The starting design is an 81-residue helical minibinder that rests its third and fourth helices against strands and loops of the PLAT domain of putative lipoxygenase 5 from rice (Oryza sativa subsp. japonica). All structures and shifts in binding described here are computed, and none has been checked by experiment.

Target sequence: ARAVVTVRRRRKEDAKDRFAEQLDALADRVGRSVLLELVSTETDPRKGTPKKSKPSALVGWFDKKDVKAERVVYTAEFAVDAGFGEPGAVTVLNRHQREFYIESIVVEGFPTGPAHFTCNSWVQPTRVSRDRRVFFS

Starting binder sequence: SRRRLARRLAREVRRILRRLQSDDPREQRRARKALKRFLKRYARHFPFVRRARGYFVLFRITGNDNAQNLARFVLRKLRAQ

Here is the predicted structure of the unmutated complex.
Amino acid sequence: ARAVVTVRRRRKEDAKDRFAEQLDALADRVGRSVLLELVSTETDPRKGTPKKSKPSALVGWFDKKDVKAERVVYTAEFAVDAGFGEPGAVTVLNRHQREFYIESIVVEGFPTGPAHFTCNSWVQPTRVSRDRRVFFS
Amino acid sequence: SRRRLARRLAREVRRILRRLQSDDPREQRRARKALKRFLKRYARHFPFVRRARGYFVLFRITGNDNAQNLARFVLRKLRAQ
Repeated sequence: ARAVVTVRRRRKEDAKDRFAEQLDALADRVGRSVLLELVSTETDPRKGTPKKSKPSALVGWFDKKDVKAERVVYTAEFAVDAGFGEPGAVTVLNRHQREFYIESIVVEGFPTGPAHFTCNSWVQPTRVSRDRRVFFS
Repeated sequence: SRRRLARRLAREVRRILRRLQSDDPREQRRARKALKRFLKRYARHFPFVRRARGYFVLFRITGNDNAQNLARFVLRKLRAQ
């Protein structure tokens, strides 16, 4: 399964932005920068809570991209068991130094087809907000 | 009717959402309790409320408080009935 994340292009403003970008690029190389989790619509009958995927990192954040594009697309891959069910929620943990704006998330690879998550939200870094940002289908 | 119930519940959830947005931490805590009670009471009436109850429990256990966004989700689904 795969999450396709559409992010509004961020513009650099000063030298602090460039430094923060360097720190975030280093974090991304070890897969620790922006993490997503999928949450099932189905409850695990033993625990009484929905099933949750292992975290997966967005890839391609600092790859070359069209400098004129208003939007950039990133992806995260998930290995979920057959009994996971359908994705009902997505959590986002922003371990970058800077906030970013998510327009949408589309989760693909489930039998029922793509699951759409309208976001249109800023996602704060963990140093600003400890909580994972959650979006529902 | 089911549609009439959904409209009544939407008004109730909207009130809870306003309380969740309060600057007063005590009011926020009371609003979270109200949301919990709402989800428990109406879980058997709508599948999306049952799912929301599950999400509420999971996020509390994992320390991820997203009560406002959960209330918005429930409100959106009720309005679509």

From binder helix 3, Y55, L58 and F59 cover a largely nonpolar patch formed by target V39, P50, G88, V134 and F136, while R51 meets target T41 and both V57 and L58 touch target T49. From helix 4, L70 and F73 lie against target F136, and N64, N66 and R76 make hydrogen bonds to the target backbone at R132, V134 and F136. Each mutant is compared with the parent sequence, meaning the best design up to that point.

The first mutant changes L to N at position 58, N to E at position 66 and R to N at position 76, and the predicted effect is strongly negative. Binder E66 and D65 form salt bridges with target R133, but the hydrogen bonds from position 66 to the target R132 backbone and from position 76 to the target F136 backbone disappear. Binder N58 and Y55 also cover less of the nonpolar patch. These losses probably outweigh the new charge pairs, though no single change can be blamed.

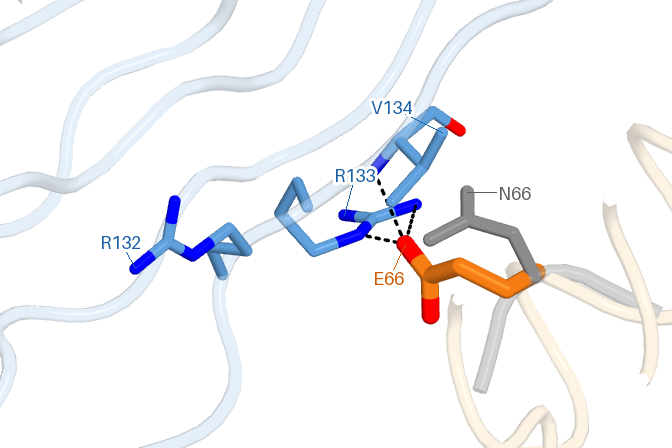
N to E at position 66 beside target R132, R133 and V134, with the old side chain in gray, the new one in orange and target residues in blue. Here and below, any dashes link polar atoms that lie close in one sampled model; only those that persist from model to model count as bonds in the text.

Changing F to M at position 59 is expected to leave affinity about the same. The flexible methionine lies against target V39 and P50, whereas the ring reaches V134 and F136. One set of nonpolar contacts seems to substitute for another, and the parent sequence stays.

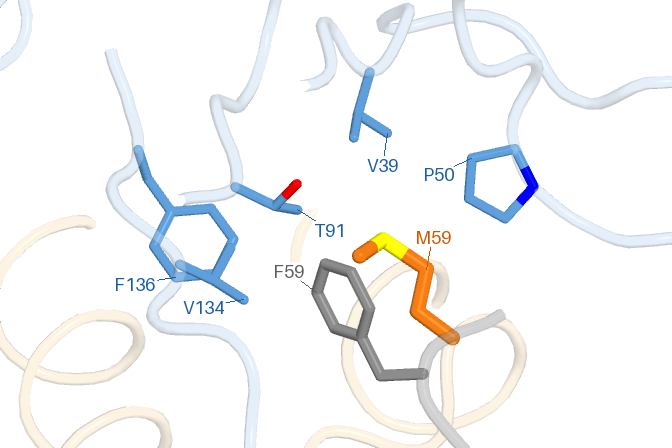
F to M at position 59, with target V39, P50, T91, V134 and F136.

With L to A at position 5, the predicted effect is neutral. Neither side chain at this helix 1 site holds a lasting contact with the target, so trimming it removes nothing from the interface.

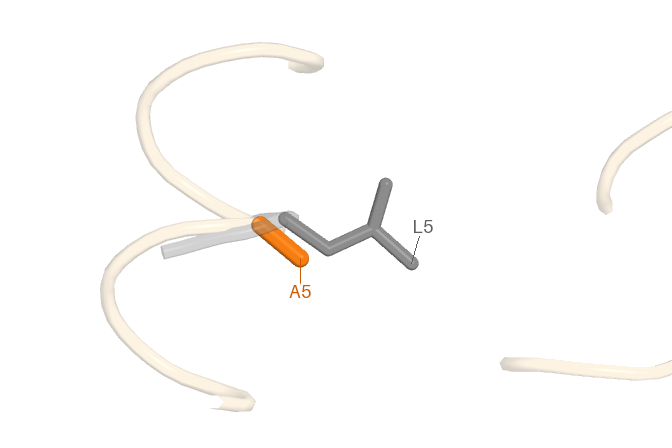
L to A at position 5, with no target residue near enough to show.

A mutant combining F to I at position 59, N to W at position 66 and K to S at position 77 is predicted to impair binding severely. It has no reliably modelled placement on the target, so its contacts cannot be read. In the parent sequence, K77 only grazes target S137, while F59 and N66 both sit on target V134. A bulky tryptophan could plausibly disrupt the backbone hydrogen bonds of N66, but that remains a guess.

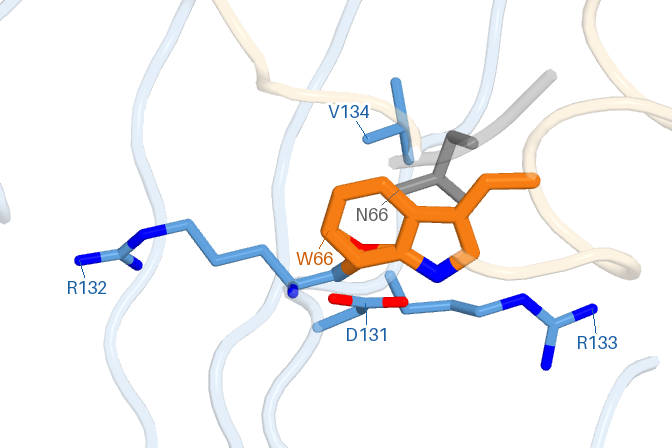
N to W at position 66, with target D131, R132, R133 and V134.

The change of L to V at position 70 is expected neither to help nor to hurt. The shorter side chain on helix 4 still reaches target F136, which suggests that either aliphatic residue suits this ring.

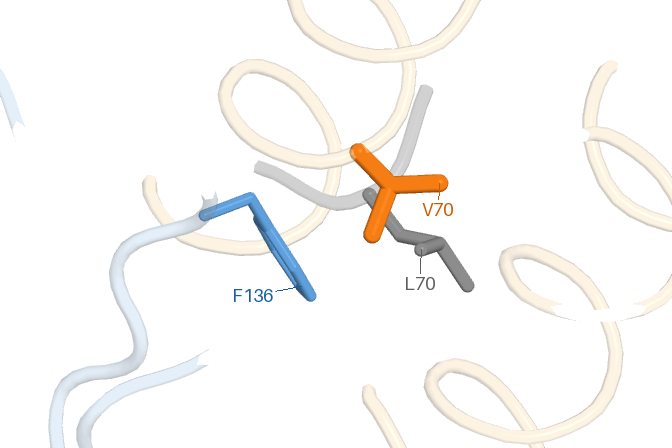
L to V at position 70, next to target F136.

Together, G to V at position 54, Y to F at position 55 and R to H at position 76 make little difference to predicted binding. Binder V54 settles on target P50, which glycine only brushes. F55 keeps target G88 and F136 and adds A89 but leaves V39 and P50, and H76 lacks the arginine's bond to the target backbone. Gains and losses may cancel, and the starting design remains the parent sequence.

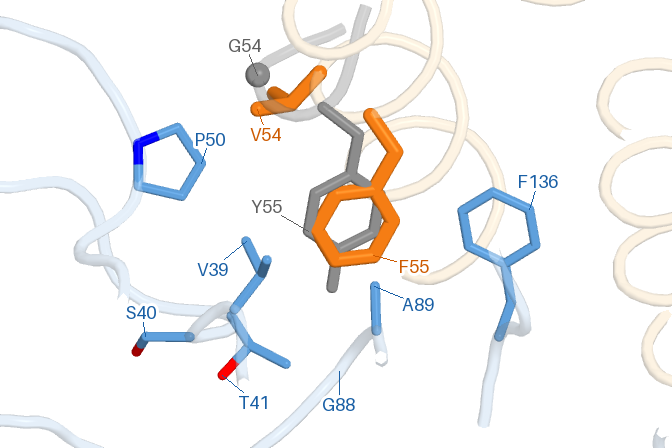
Y to F at position 55 and G to V at position 54, with target residues including V39, P50, G88, A89 and F136.

Changing V to Q at position 57 is predicted to improve binding. Valine touches target T49, whereas glutamine has no stable partner, so the local contacts do not explain the gain. Elsewhere, binder F59 reaches target V39 and binder N66 adds a hydrogen bond to target R133, while binder N64 releases target R132. Glutamine generally suits an exposed helical site better than valine and may let helix 3 settle differently. This mutant becomes the parent sequence.

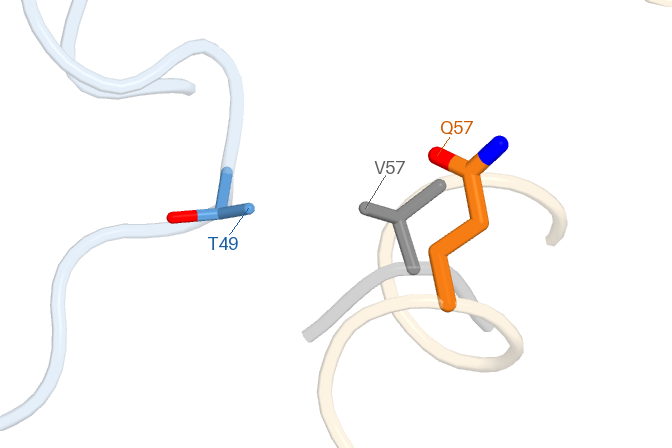
V to Q at position 57, near target T49.

The change of N to D at position 69, in helix 4, is expected to enhance affinity. Asparagine makes a hydrogen bond to the backbone of target V134, and aspartate trades it for a salt bridge with target R133 while staying against F136. The two side chains are nearly the same size, so the charge pair is the likely benefit in this setting. D69 is carried forward.

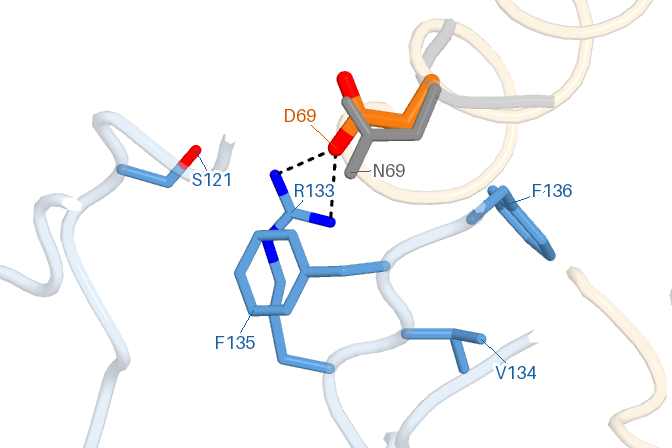
N to D at position 69, with target S121, R133, V134, F135 and F136.

For K to R at position 33, F to L at position 59 and G to D at position 63, the predicted effect is slightly positive. Position 33, in helix 2, has no lasting target contact, and L59 meets target V39, T91 and V134 just as phenylalanine does. In the binder loop, D63 replaces glycine's backbone hydrogen bond to target D131 with a contact that brings like charges together. Nothing here clearly explains the small gain, but all three changes enter the parent sequence.

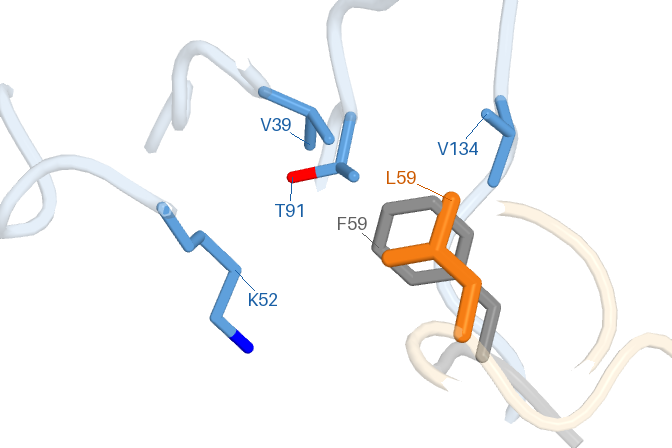
F to L at position 59, with target V39, K52, T91 and V134.

Changing D to K at position 63 leaves predicted binding essentially unchanged. Lysine removes the like-charge pairing with target D131 and makes a hydrogen bond to S129, but it approaches the positive target R133. With both charges nearby, this site may offer no net advantage to either sign.

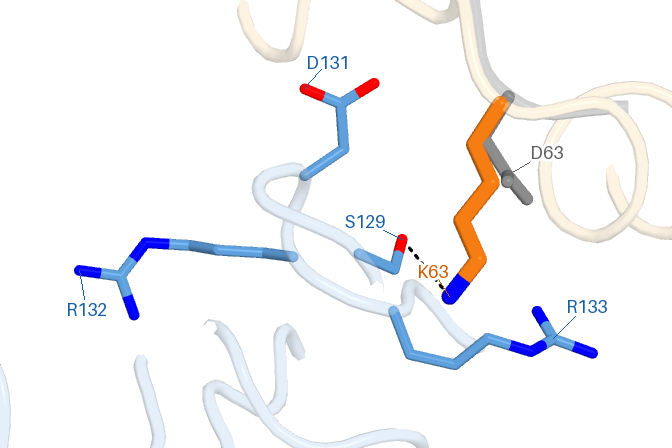
D to K at position 63, with target S129, D131, R132 and R133.

A mutant with R to Q at position 51, L to F at position 59 and D to G at position 63 is expected to bind about as well as the parent sequence. Positions 51 and 59 keep their target partners, and G63 restores the backbone hydrogen bond to target D131. Reversing two recent changes at no evident cost cautions against crediting either for the earlier slight gain.

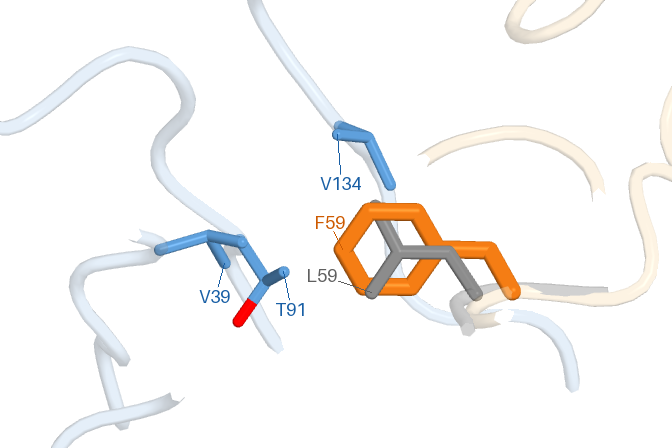
L to F at position 59, with target V39, T91 and V134.

On its own, R to Q at position 51 has a neutral predicted effect. Both side chains lean on target T41, so that contact does not appear to need a positive charge.

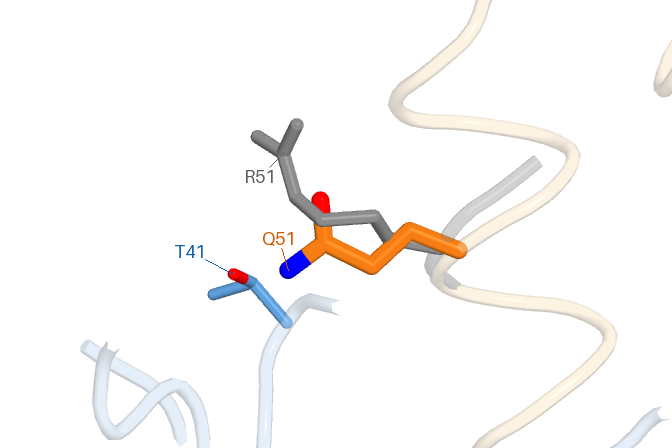
R to Q at position 51, beside target T41.

Changing I to W at position 61 is not expected to shift affinity appreciably. Tryptophan extends from the binder loop onto target F136, which isoleucine only skims, but binder L58 leaves target T49 and binder R60 comes near the like charge of target R130. These shifts may offset the added contact.

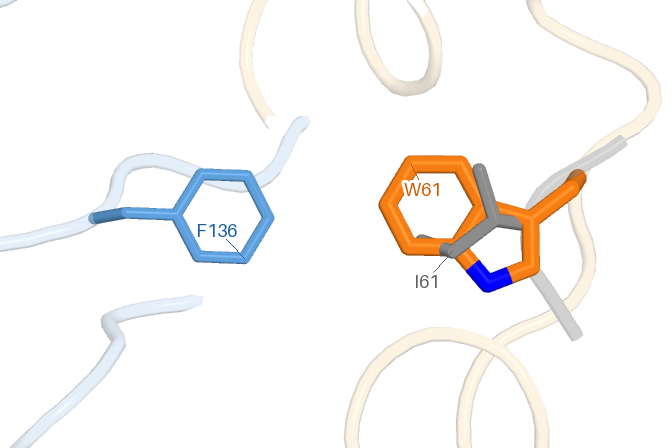
I to W at position 61, with target F136.

Combining Q to N at position 57, D to A at position 65 and D to N at position 69 is predicted to leave binding much as it is. Positions 57 and 65 have at most glancing contacts before and after. Binder N69 gives up the salt bridge with target R133 and regains its bond to the V134 backbone, while binder D63 now pairs with R133. That substitute bridge may explain why losing D69 is tolerated here. The parent sequence is kept.

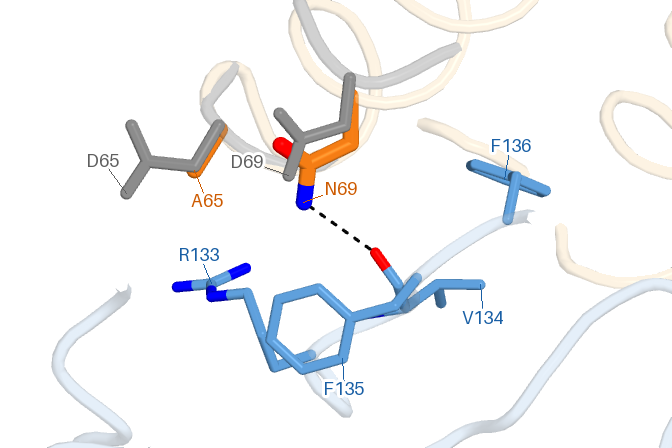
D to N at position 69 and D to A at position 65, with target R133, V134, F135 and F136.

The combination of L to D at position 58, D to R at position 63 and N to Y at position 66 is expected to hurt greatly. Binder D58 gains a salt bridge with target K52 but places a charge against the nonpolar target P50. Y66 keeps the bond to the target R132 backbone and loses those to R133 and V134. Binder R63 meets target S129 and D131 much as the tolerated lysine does, so positions 58 and 66 are the likelier causes, although neither is tested alone.

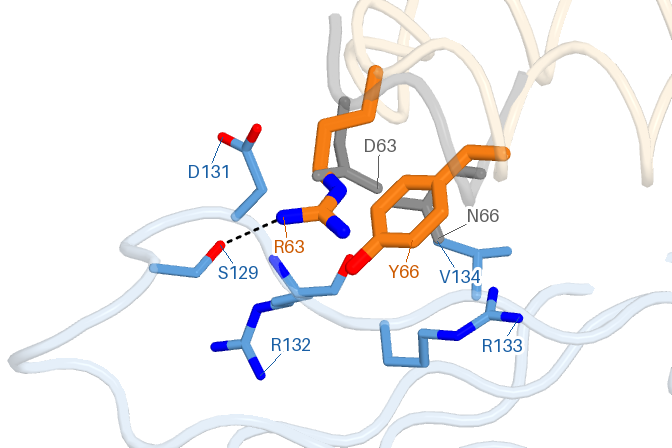
N to Y at position 66 and D to R at position 63, with target S129, D131, R132, R133 and V134.

The best design overall carries K to R at position 33, V to Q at position 57, F to L at position 59, G to D at position 63 and N to D at position 69. It is predicted to bind far better than the starting design, and its interface is modelled with confidence.

Final binder sequence: SRRRLARRLAREVRRILRRLQSDDPREQRRARRALKRFLKRYARHFPFVRRARGYFQLLRITDNDNAQDLARFVLRKLRAQ

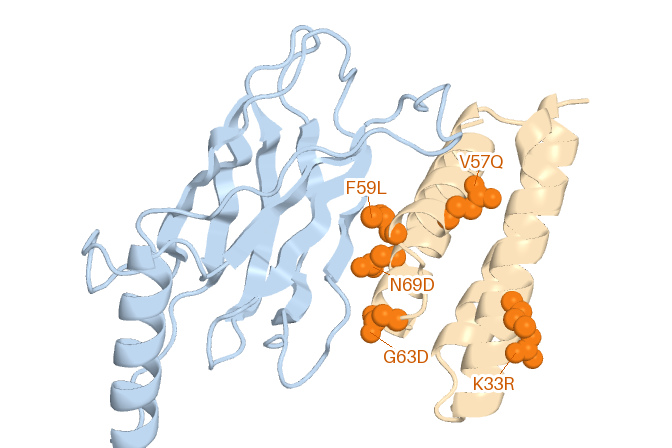
The whole final complex, with the target in pale blue, the binder in pale orange and side chains that differ from the start as orange spheres.

The predictions favor a binder that covers target V39, P50, V134 and F136 with nonpolar side chains. Here that means an aromatic ring at binder position 55, leucine at 58, leucine, phenylalanine or methionine at 59, leucine or valine at 70, and phenylalanine at 73, where no alternative is tested. Beside that patch, they favor a compact asparagine at 66 to bond with the target backbone at R132 and V134, and an acidic partner for target R133, supplied by D69 or possibly D63. Glutamine is preferred to valine at 57, while positions 51, 61 and 63 tolerate the alternatives tried.

The changes to avoid are bulky or charged residues at 66 and polar ones at 58, bearing in mind that these appear only in combinations. Every large predicted loss includes a replacement of N66, and new salt bridges do not rescue the mutants that disturb both its hydrogen bonds and the nonpolar cover.